Q: The target is an archaeal MIP18 family-like domain-containing protein: MNKKQLTRKIAKIIGNWKDVHDDKVFFERDYVKKIEVDPSGTVFLTIKPSRPHCPCCLLNLKKLSKKLRSNKQIHSVNFTIIDVPEPHRWMQILND

The starting design is a nanobody: QVQLQESGGGLVQAGGSLRLSCAASGRTASYFDMGWFRQAPGKEREFVATVSRDGGSTVYADFVKGRFTLSRDNAKNMVYLQMNSLKPEDTAVYYCGARYPYITDTGADSYEYWGQGTQVTVSS

Here is the predicted structure of the unmutated complex.
Amino acid sequence: MNKKQLTRKIAKIIGNWKDVHDDKVFFERDYVKKIEVDPSGTVFLTIKPSRPHCPCCLLNLKKLSKKLRSNKQIHSVNFTIIDVPEPHRWMQILND
Amino acid sequence: QVQLQESGGGLVQAGGSLRLSCAASGRTASYFDMGWFRQAPGKEREFVATVSRDGGSTVYADFVKGRFTLSRDNAKNMVYLQMNSLKPEDTAVYYCGARYPYITDTGADSYEYWGQGTQVTVSS
């Protein structure tokens, strides 16, 4: 799968990922701000969580990361979290 | 699931204008980036223009040279391609496409859903 096809597949997975607080998917909300894939298979995601101080949202993003990493072409997933009080805490947990 | 239907094609004299419409339906139709492509006989499908889901960003192929304007009305789930100063080389079937946002590639393989196309014929 080439980089363009992988990026499209990733965008589809992330955009259709369900929010924990309703039956909507990320695509129907403006949670996903940026998706990039580098040549080494690292996925960079810029995400605005649905609620800025919510453990359920954090856990849901960890599950998303695990789903993405199940694809052998994806080496790692790197989150940039925005519009939360302590974004470094989120990123420390998500990017371990 | 998104369904797309193009309309507004037809026969027009060189130098004339046409306005293509793309009606999008489906629960999530307004959440996609939308684009127009064209395909002339014996040629591959060619990028024309794309507009972001919120209408705030538009990209045109170089051959457009300001002759075409792409716009969208999310209240009506409509996308419009205003084509002015038409030339015989603009003769093609024009296709409306929808893709997930977050993608900057303009290639046809980035698009998930397609309409059936509308014929534009420009006579000299």

How does it sit?

A: All structures and binding effects here are computed predictions, not measurements. Numbering is sequential along each chain, and residues are the binder's unless called the target's. CDR1 lies against target Phe27 and Glu28, and CDR2's Arg53 reaches the backbone there. CDR3 sets Tyr100 through Ile103 around target Ala11, Phe27 and Ile35, while Asp105 and Glu112 pair with target Lys4, Arg8 and Lys12. This design is the first template, meaning the best so far, on which each mutant is built.

Q: Tyr31, Phe32 and Pro101 all touch target Phe27. Gain, loss or no change from p.Tyr31Arg, p.Phe32Met and p.Pro101Phe?

A: A large predicted loss, with no reliable pose. Together the mutations probably disrupt the fit around that ring.

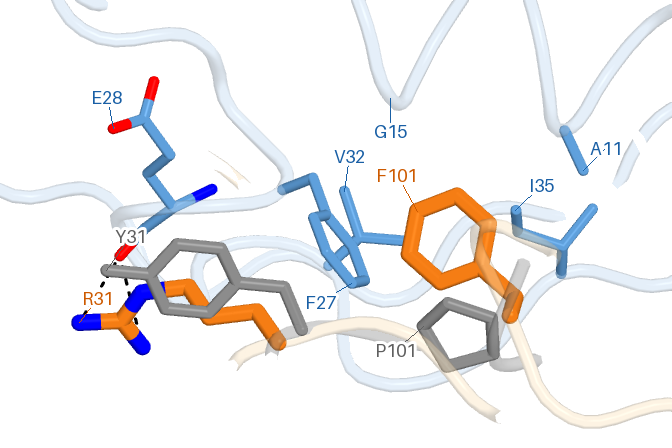
Mutations p.Pro101Phe and p.Tyr31Arg near target Phe27 and Glu28, with old side chains gray, new ones orange and target residues blue. In every panel, a dashed line is a polar contact in that particular model; the text follows the consensus of the predictions, so the two can differ.

Q: Asp109's backbone hydrogen-bonds to target Arg8, and Glu112 bridges target Arg8 and Lys12. Do p.Asp109Thr and p.Glu112Gln compromise binding?

A: Yes, severely in the prediction, and the placement becomes uncertain. Removing two negative charges likely suits this basic helix poorly.

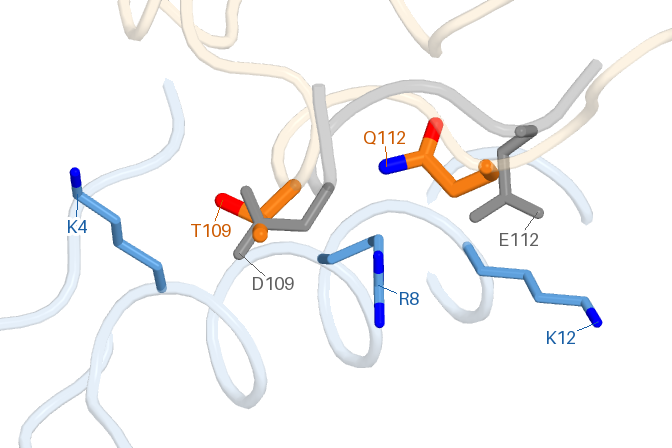
Mutations p.Glu112Gln and p.Asp109Thr near target Lys4, Arg8 and Lys12.

Q: Arg27 pairs with target Glu28, Arg53 bonds to target Phe27's backbone, and Tyr100 contacts target Ala11, Lys12, Asn16 and Phe27. Say whether p.Arg27Lys, p.Arg53Val and p.Tyr100Ala raise binding.

A: They don't; predicted binding falls sharply, without a dependable pose. Losing the tyrosine ring may leave a gap, though no mutation is isolated.

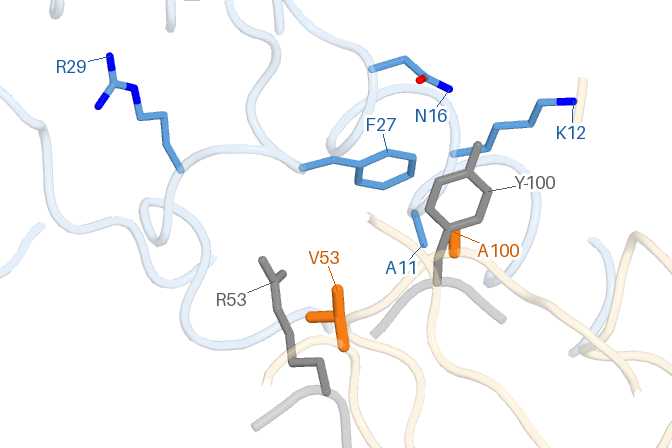
Mutations p.Tyr100Ala and p.Arg53Val near target Ala11, Lys12 and Phe27.

Q: Phe32 touches target Phe27, and Asp109 bonds to target Arg8. What is expected from p.Phe32Tyr with p.Asp109Thr?

A: Likely impaired binding relative to the template. No trustworthy pose emerges to explain why.

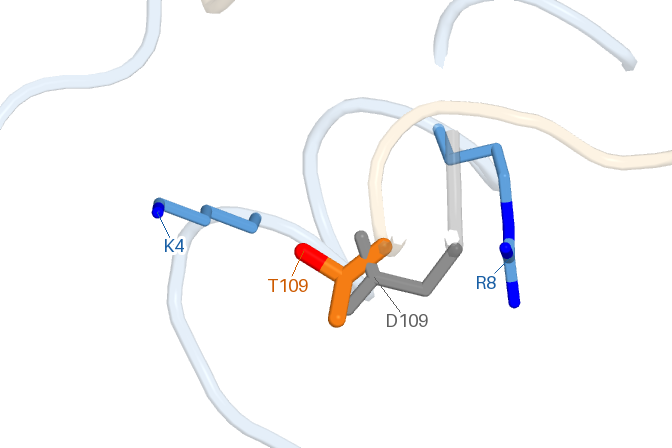
Mutation p.Asp109Thr beside target Lys4 and Arg8.

Q: Arg53 meets target Phe27's backbone, and Glu112 pairs with target Arg8 and Lys12. Briefly: p.Arg53His plus p.Glu112Asp, and binding?

A: They are predicted to impair it, leaving the pose unsettled. The shorter acid may struggle to reach both partners.

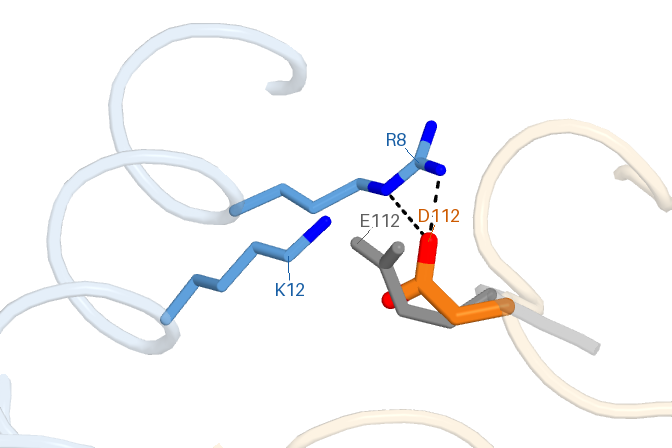
Mutation p.Glu112Asp beside target Arg8 and Lys12.

Q: Tyr31 and Phe32 touch target Phe27, while CDR3's Gly107 has no stable contact. Gain, loss or no change from p.Tyr31Leu, p.Phe32Tyr and p.Gly107Ser?

A: A large predicted gain, making this the template. Leu31 and Tyr32 preserve the old contacts, Ser107 reaches target Lys4, and Tyr102 adds packing against target Ala11. A broader fit may explain it, but the credit belongs to the set.

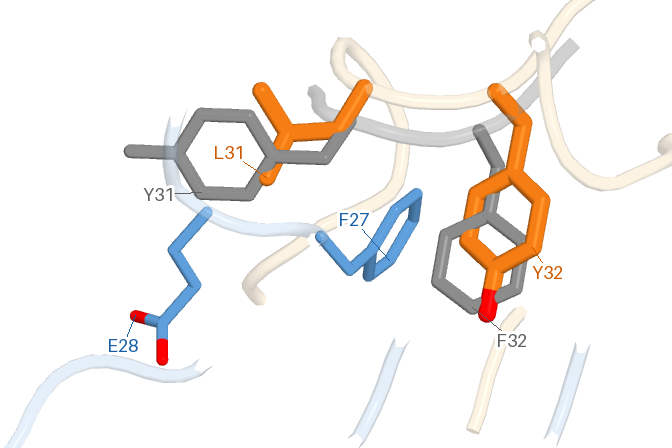
Mutations p.Tyr31Leu and p.Phe32Tyr beside target Phe27 and Glu28.

Q: Arg53 now bonds to the target backbone at Phe27 and Arg29 and pairs with target Asp30. Asp109 contacts target Asn2, Lys4 and Arg8. Do p.Arg53Leu and p.Asp109Tyr compromise binding?

A: No, predicted binding roughly matches the template, which stays. Leu53 makes no lasting contact, while Tyr109 lies against target Lys4 and Gln5 and keeps the backbone bond to target Arg8. Either Arg53's bonds are worth little or new contacts compensate.

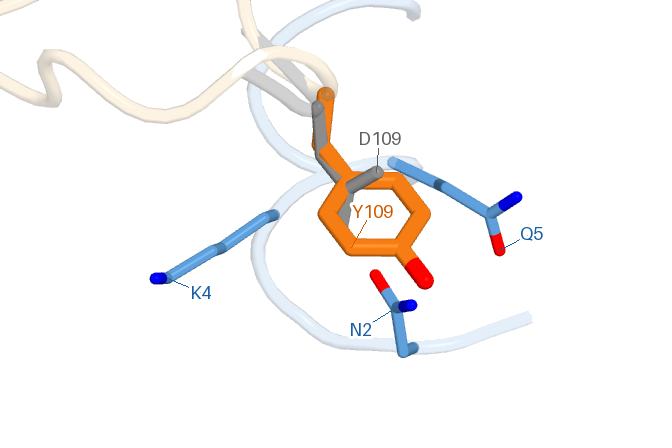
Mutation p.Asp109Tyr near target Asn2, Lys4 and Gln5.

Q: CDR1's Asp33 has no stable contact, and Arg53 holds target Phe27, Arg29 and Asp30. Say whether p.Asp33Asn and p.Arg53His raise binding.

A: They do in the prediction, and this becomes the template. Neither new residue consistently touches the target. Tyr102 gains a hydrogen bond to target Ala11's backbone and contact with target Lys33, Ser107 trades packing for a hydrogen bond with target Lys4, and Tyr100 loses its bond to target Asn16. The benefit seems indirect.

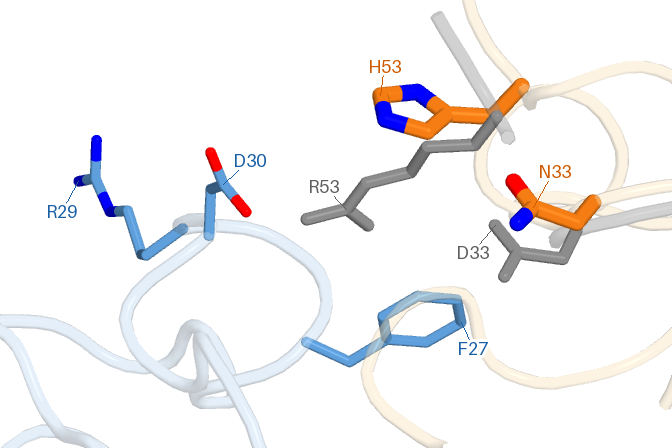
Mutations p.Arg53His and p.Asp33Asn with target Phe27, Arg29 and Asp30.

Q: Tyr32 rests on target Phe27, and Glu112 bridges target Arg8 and Lys12. What is expected from p.Tyr32Leu with p.Glu112Asp?

A: Likely much weaker binding than the template's, with no reliable placement. Lost ring packing and shorter reach could both contribute.

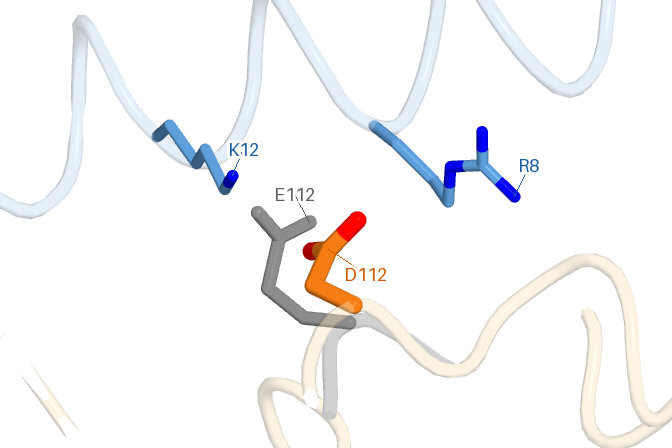
Mutation p.Glu112Asp near target Arg8 and Lys12.

Q: Tyr102 bonds to target Ala11's backbone and lies along target Val32 through Ile35. Asp109 contacts target Lys4 and Arg8. Briefly: p.Tyr102Phe plus p.Asp109Asn, and binding?

A: They impair predicted binding. Phe102 keeps most packing but lacks the hydroxyl for that bond, and Ile103 loses target Thr7. Asn109 keeps its contacts without the charge. The hydroxyl is a plausible cause, though not isolated.

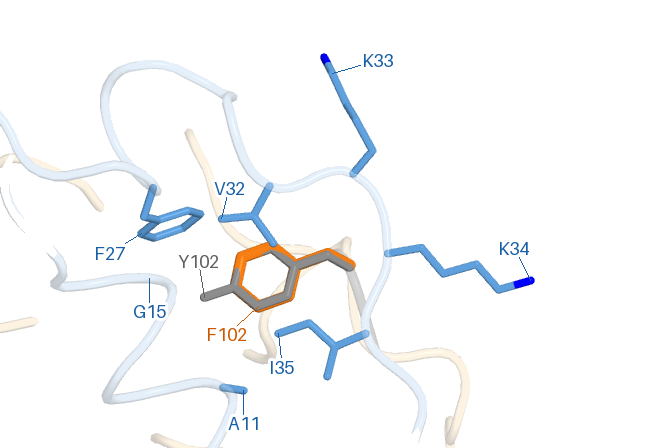
Mutation p.Tyr102Phe among target Ala11, Phe27 and Ile35.

Q: Leu31 touches target Phe27 and Glu28, Tyr102 also pairs backbones with target Ile35, and Glu112 has its two salt bridges. Gain, loss or no change from p.Leu31Ile, p.Tyr102Phe and p.Glu112Asp?

A: A large computed loss. Ile31 adds target Val25, but Phe102 loses both hydrogen bonds and Asp112 reaches only target Arg8. Arg27 also releases target Glu28, and Tyr32 leaves target Phe27. Several anchors apparently loosen together.

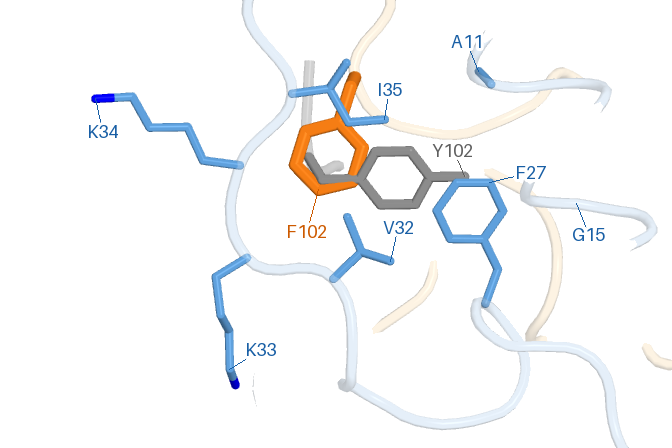
Mutation p.Tyr102Phe near target Ala11, Val32 and Ile35.

Q: Tyr100 covers target Ala11, Lys12 and Phe27, and Tyr102 links the target's helix and strand. Do p.Tyr100Phe and p.Tyr102Leu compromise binding?

A: Yes, heavily, as modelled, and no convincing pose remains. Leucine probably cannot span the space Tyr102 fills, though Tyr100's hydroxyl may matter too.

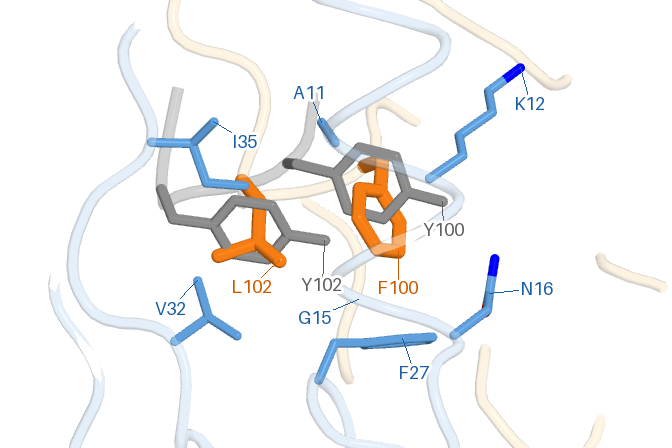
Mutations p.Tyr102Leu and p.Tyr100Phe near target Ala11, Lys12, Phe27 and Ile35.

Q: Thr28 touches target Glu28, Tyr32 touches target Phe27, and Tyr111 grazes target Arg8. Say whether p.Thr28Arg, p.Tyr32Ile and p.Tyr111Phe raise binding.

A: They don't; expected binding drops steeply, and the pose is uncertain. Every mutant so far lacking a ring at binder position 32 fares badly, suggesting it matters, though each carries other mutations.

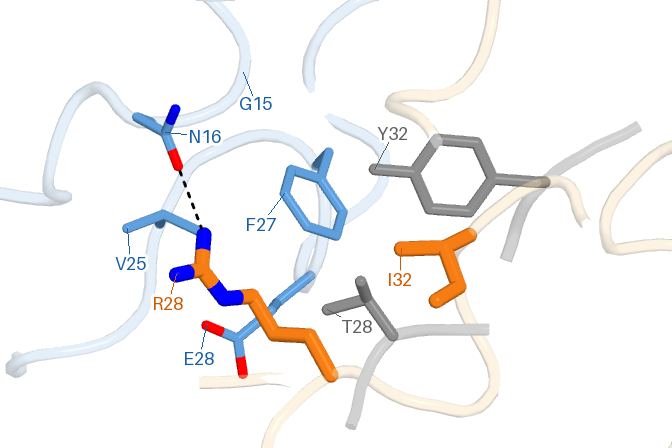
Mutations p.Thr28Arg and p.Tyr32Ile near target Phe27 and Glu28.

Q: Tyr102 bonds to target Ala11 and Ile35, and Asp109 contacts target Lys4 and Arg8. What is expected from p.Tyr102Trp with p.Asp109Trp?

A: Likely greatly impaired binding. Trp102 reaches target Gly15 but loses both hydrogen bonds and its contact with target Lys33 and Lys34. Trp109 keeps its contacts and adds target Gln5, while Ile103, Thr104 and Ser107 each lose an interaction. The bulk may displace CDR3.

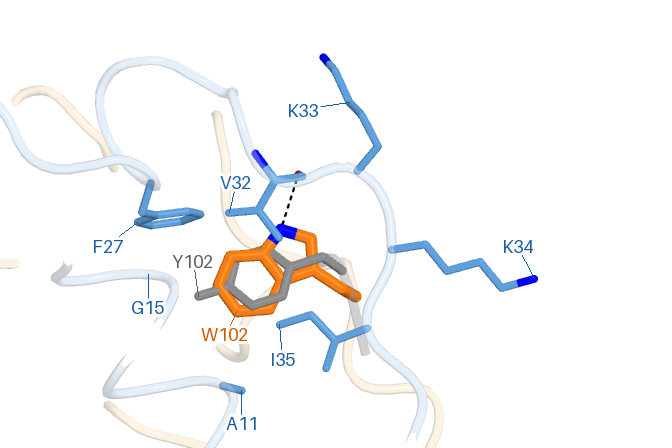
Mutation p.Tyr102Trp among target Ala11, Gly15, Phe27 and Ile35.

Q: Asp109 touches target Lys4 and bonds to target Arg8, which Ser110 only brushes. Briefly: p.Asp109Pro plus p.Ser110Thr, and binding?

A: They improve predicted binding, giving a new template. Pro109 keeps both contacts, Thr110 and Ser107 settle against target Lys4, and Tyr102 adds a hydrogen bond to target Gly15's backbone. Proline may steady the loop while threonine adds surface, but their shares are unknown.

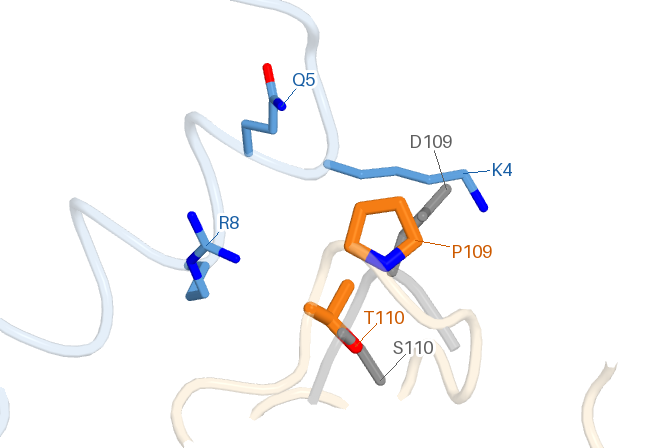
Mutations p.Asp109Pro and p.Ser110Thr near target Lys4, Gln5 and Arg8.

Q: Pro101 rests on target Phe27, and Tyr111 skims target Arg8. Gain, loss or no change from p.Pro101Thr and p.Tyr111Leu?

A: A large predicted loss, without a dependable pose. Either original residue may help shape CDR3.

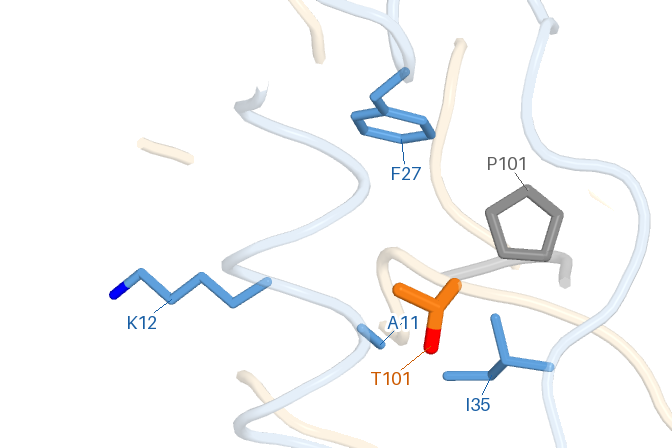
Mutation p.Pro101Thr, overlaid on the template's pose, near target Ala11, Lys12, Phe27 and Ile35.

Q: Which design is best overall?

A: The current template: QVQLQESGGGLVQAGGSLRLSCAASGRTASLYNMGWFRQAPGKEREFVATVSHDGGSTVYADFVKGRFTLSRDNAKNMVYLQMNSLKPEDTAVYYCGARYPYITDTSAPTYEYWGQGTQVTVSS

It carries p.Tyr31Leu, p.Phe32Tyr, p.Asp33Asn, p.Arg53His, p.Gly107Ser, p.Asp109Pro and p.Ser110Thr. Its interface is confidently modelled, and it is predicted to bind far better than the starting design.

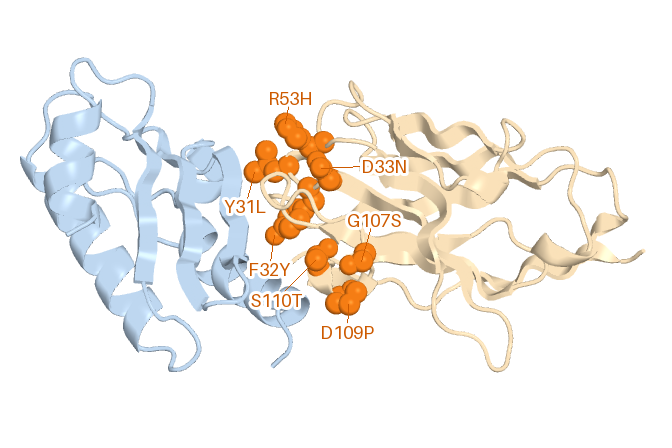
The final complex, with the target pale blue, the binder pale orange and side chains differing from the start as orange spheres.

Q: What does this target want from a binder?

A: The predictions favor surrounding target Phe27 with Leu31, an aromatic residue at 32, Tyr100 and Pro101. They favor tyrosine at 102, whose ring packs along the target's strand while its hydroxyl reaches the helix backbone. Glutamate at 112 is long enough to bridge target Arg8 and Lys12, and Arg27 complements target Glu28. Around target Lys4, they favor acidic Asp105 with compact Ser107, Pro109 and Thr110. Position 53 needs no direct contact, and 109 needs no charge.

They argue against shortening Glu112, replacing Tyr102 or Pro101, and removing the rings at 32 or 100, although each warning is inferred from mutations made in combination.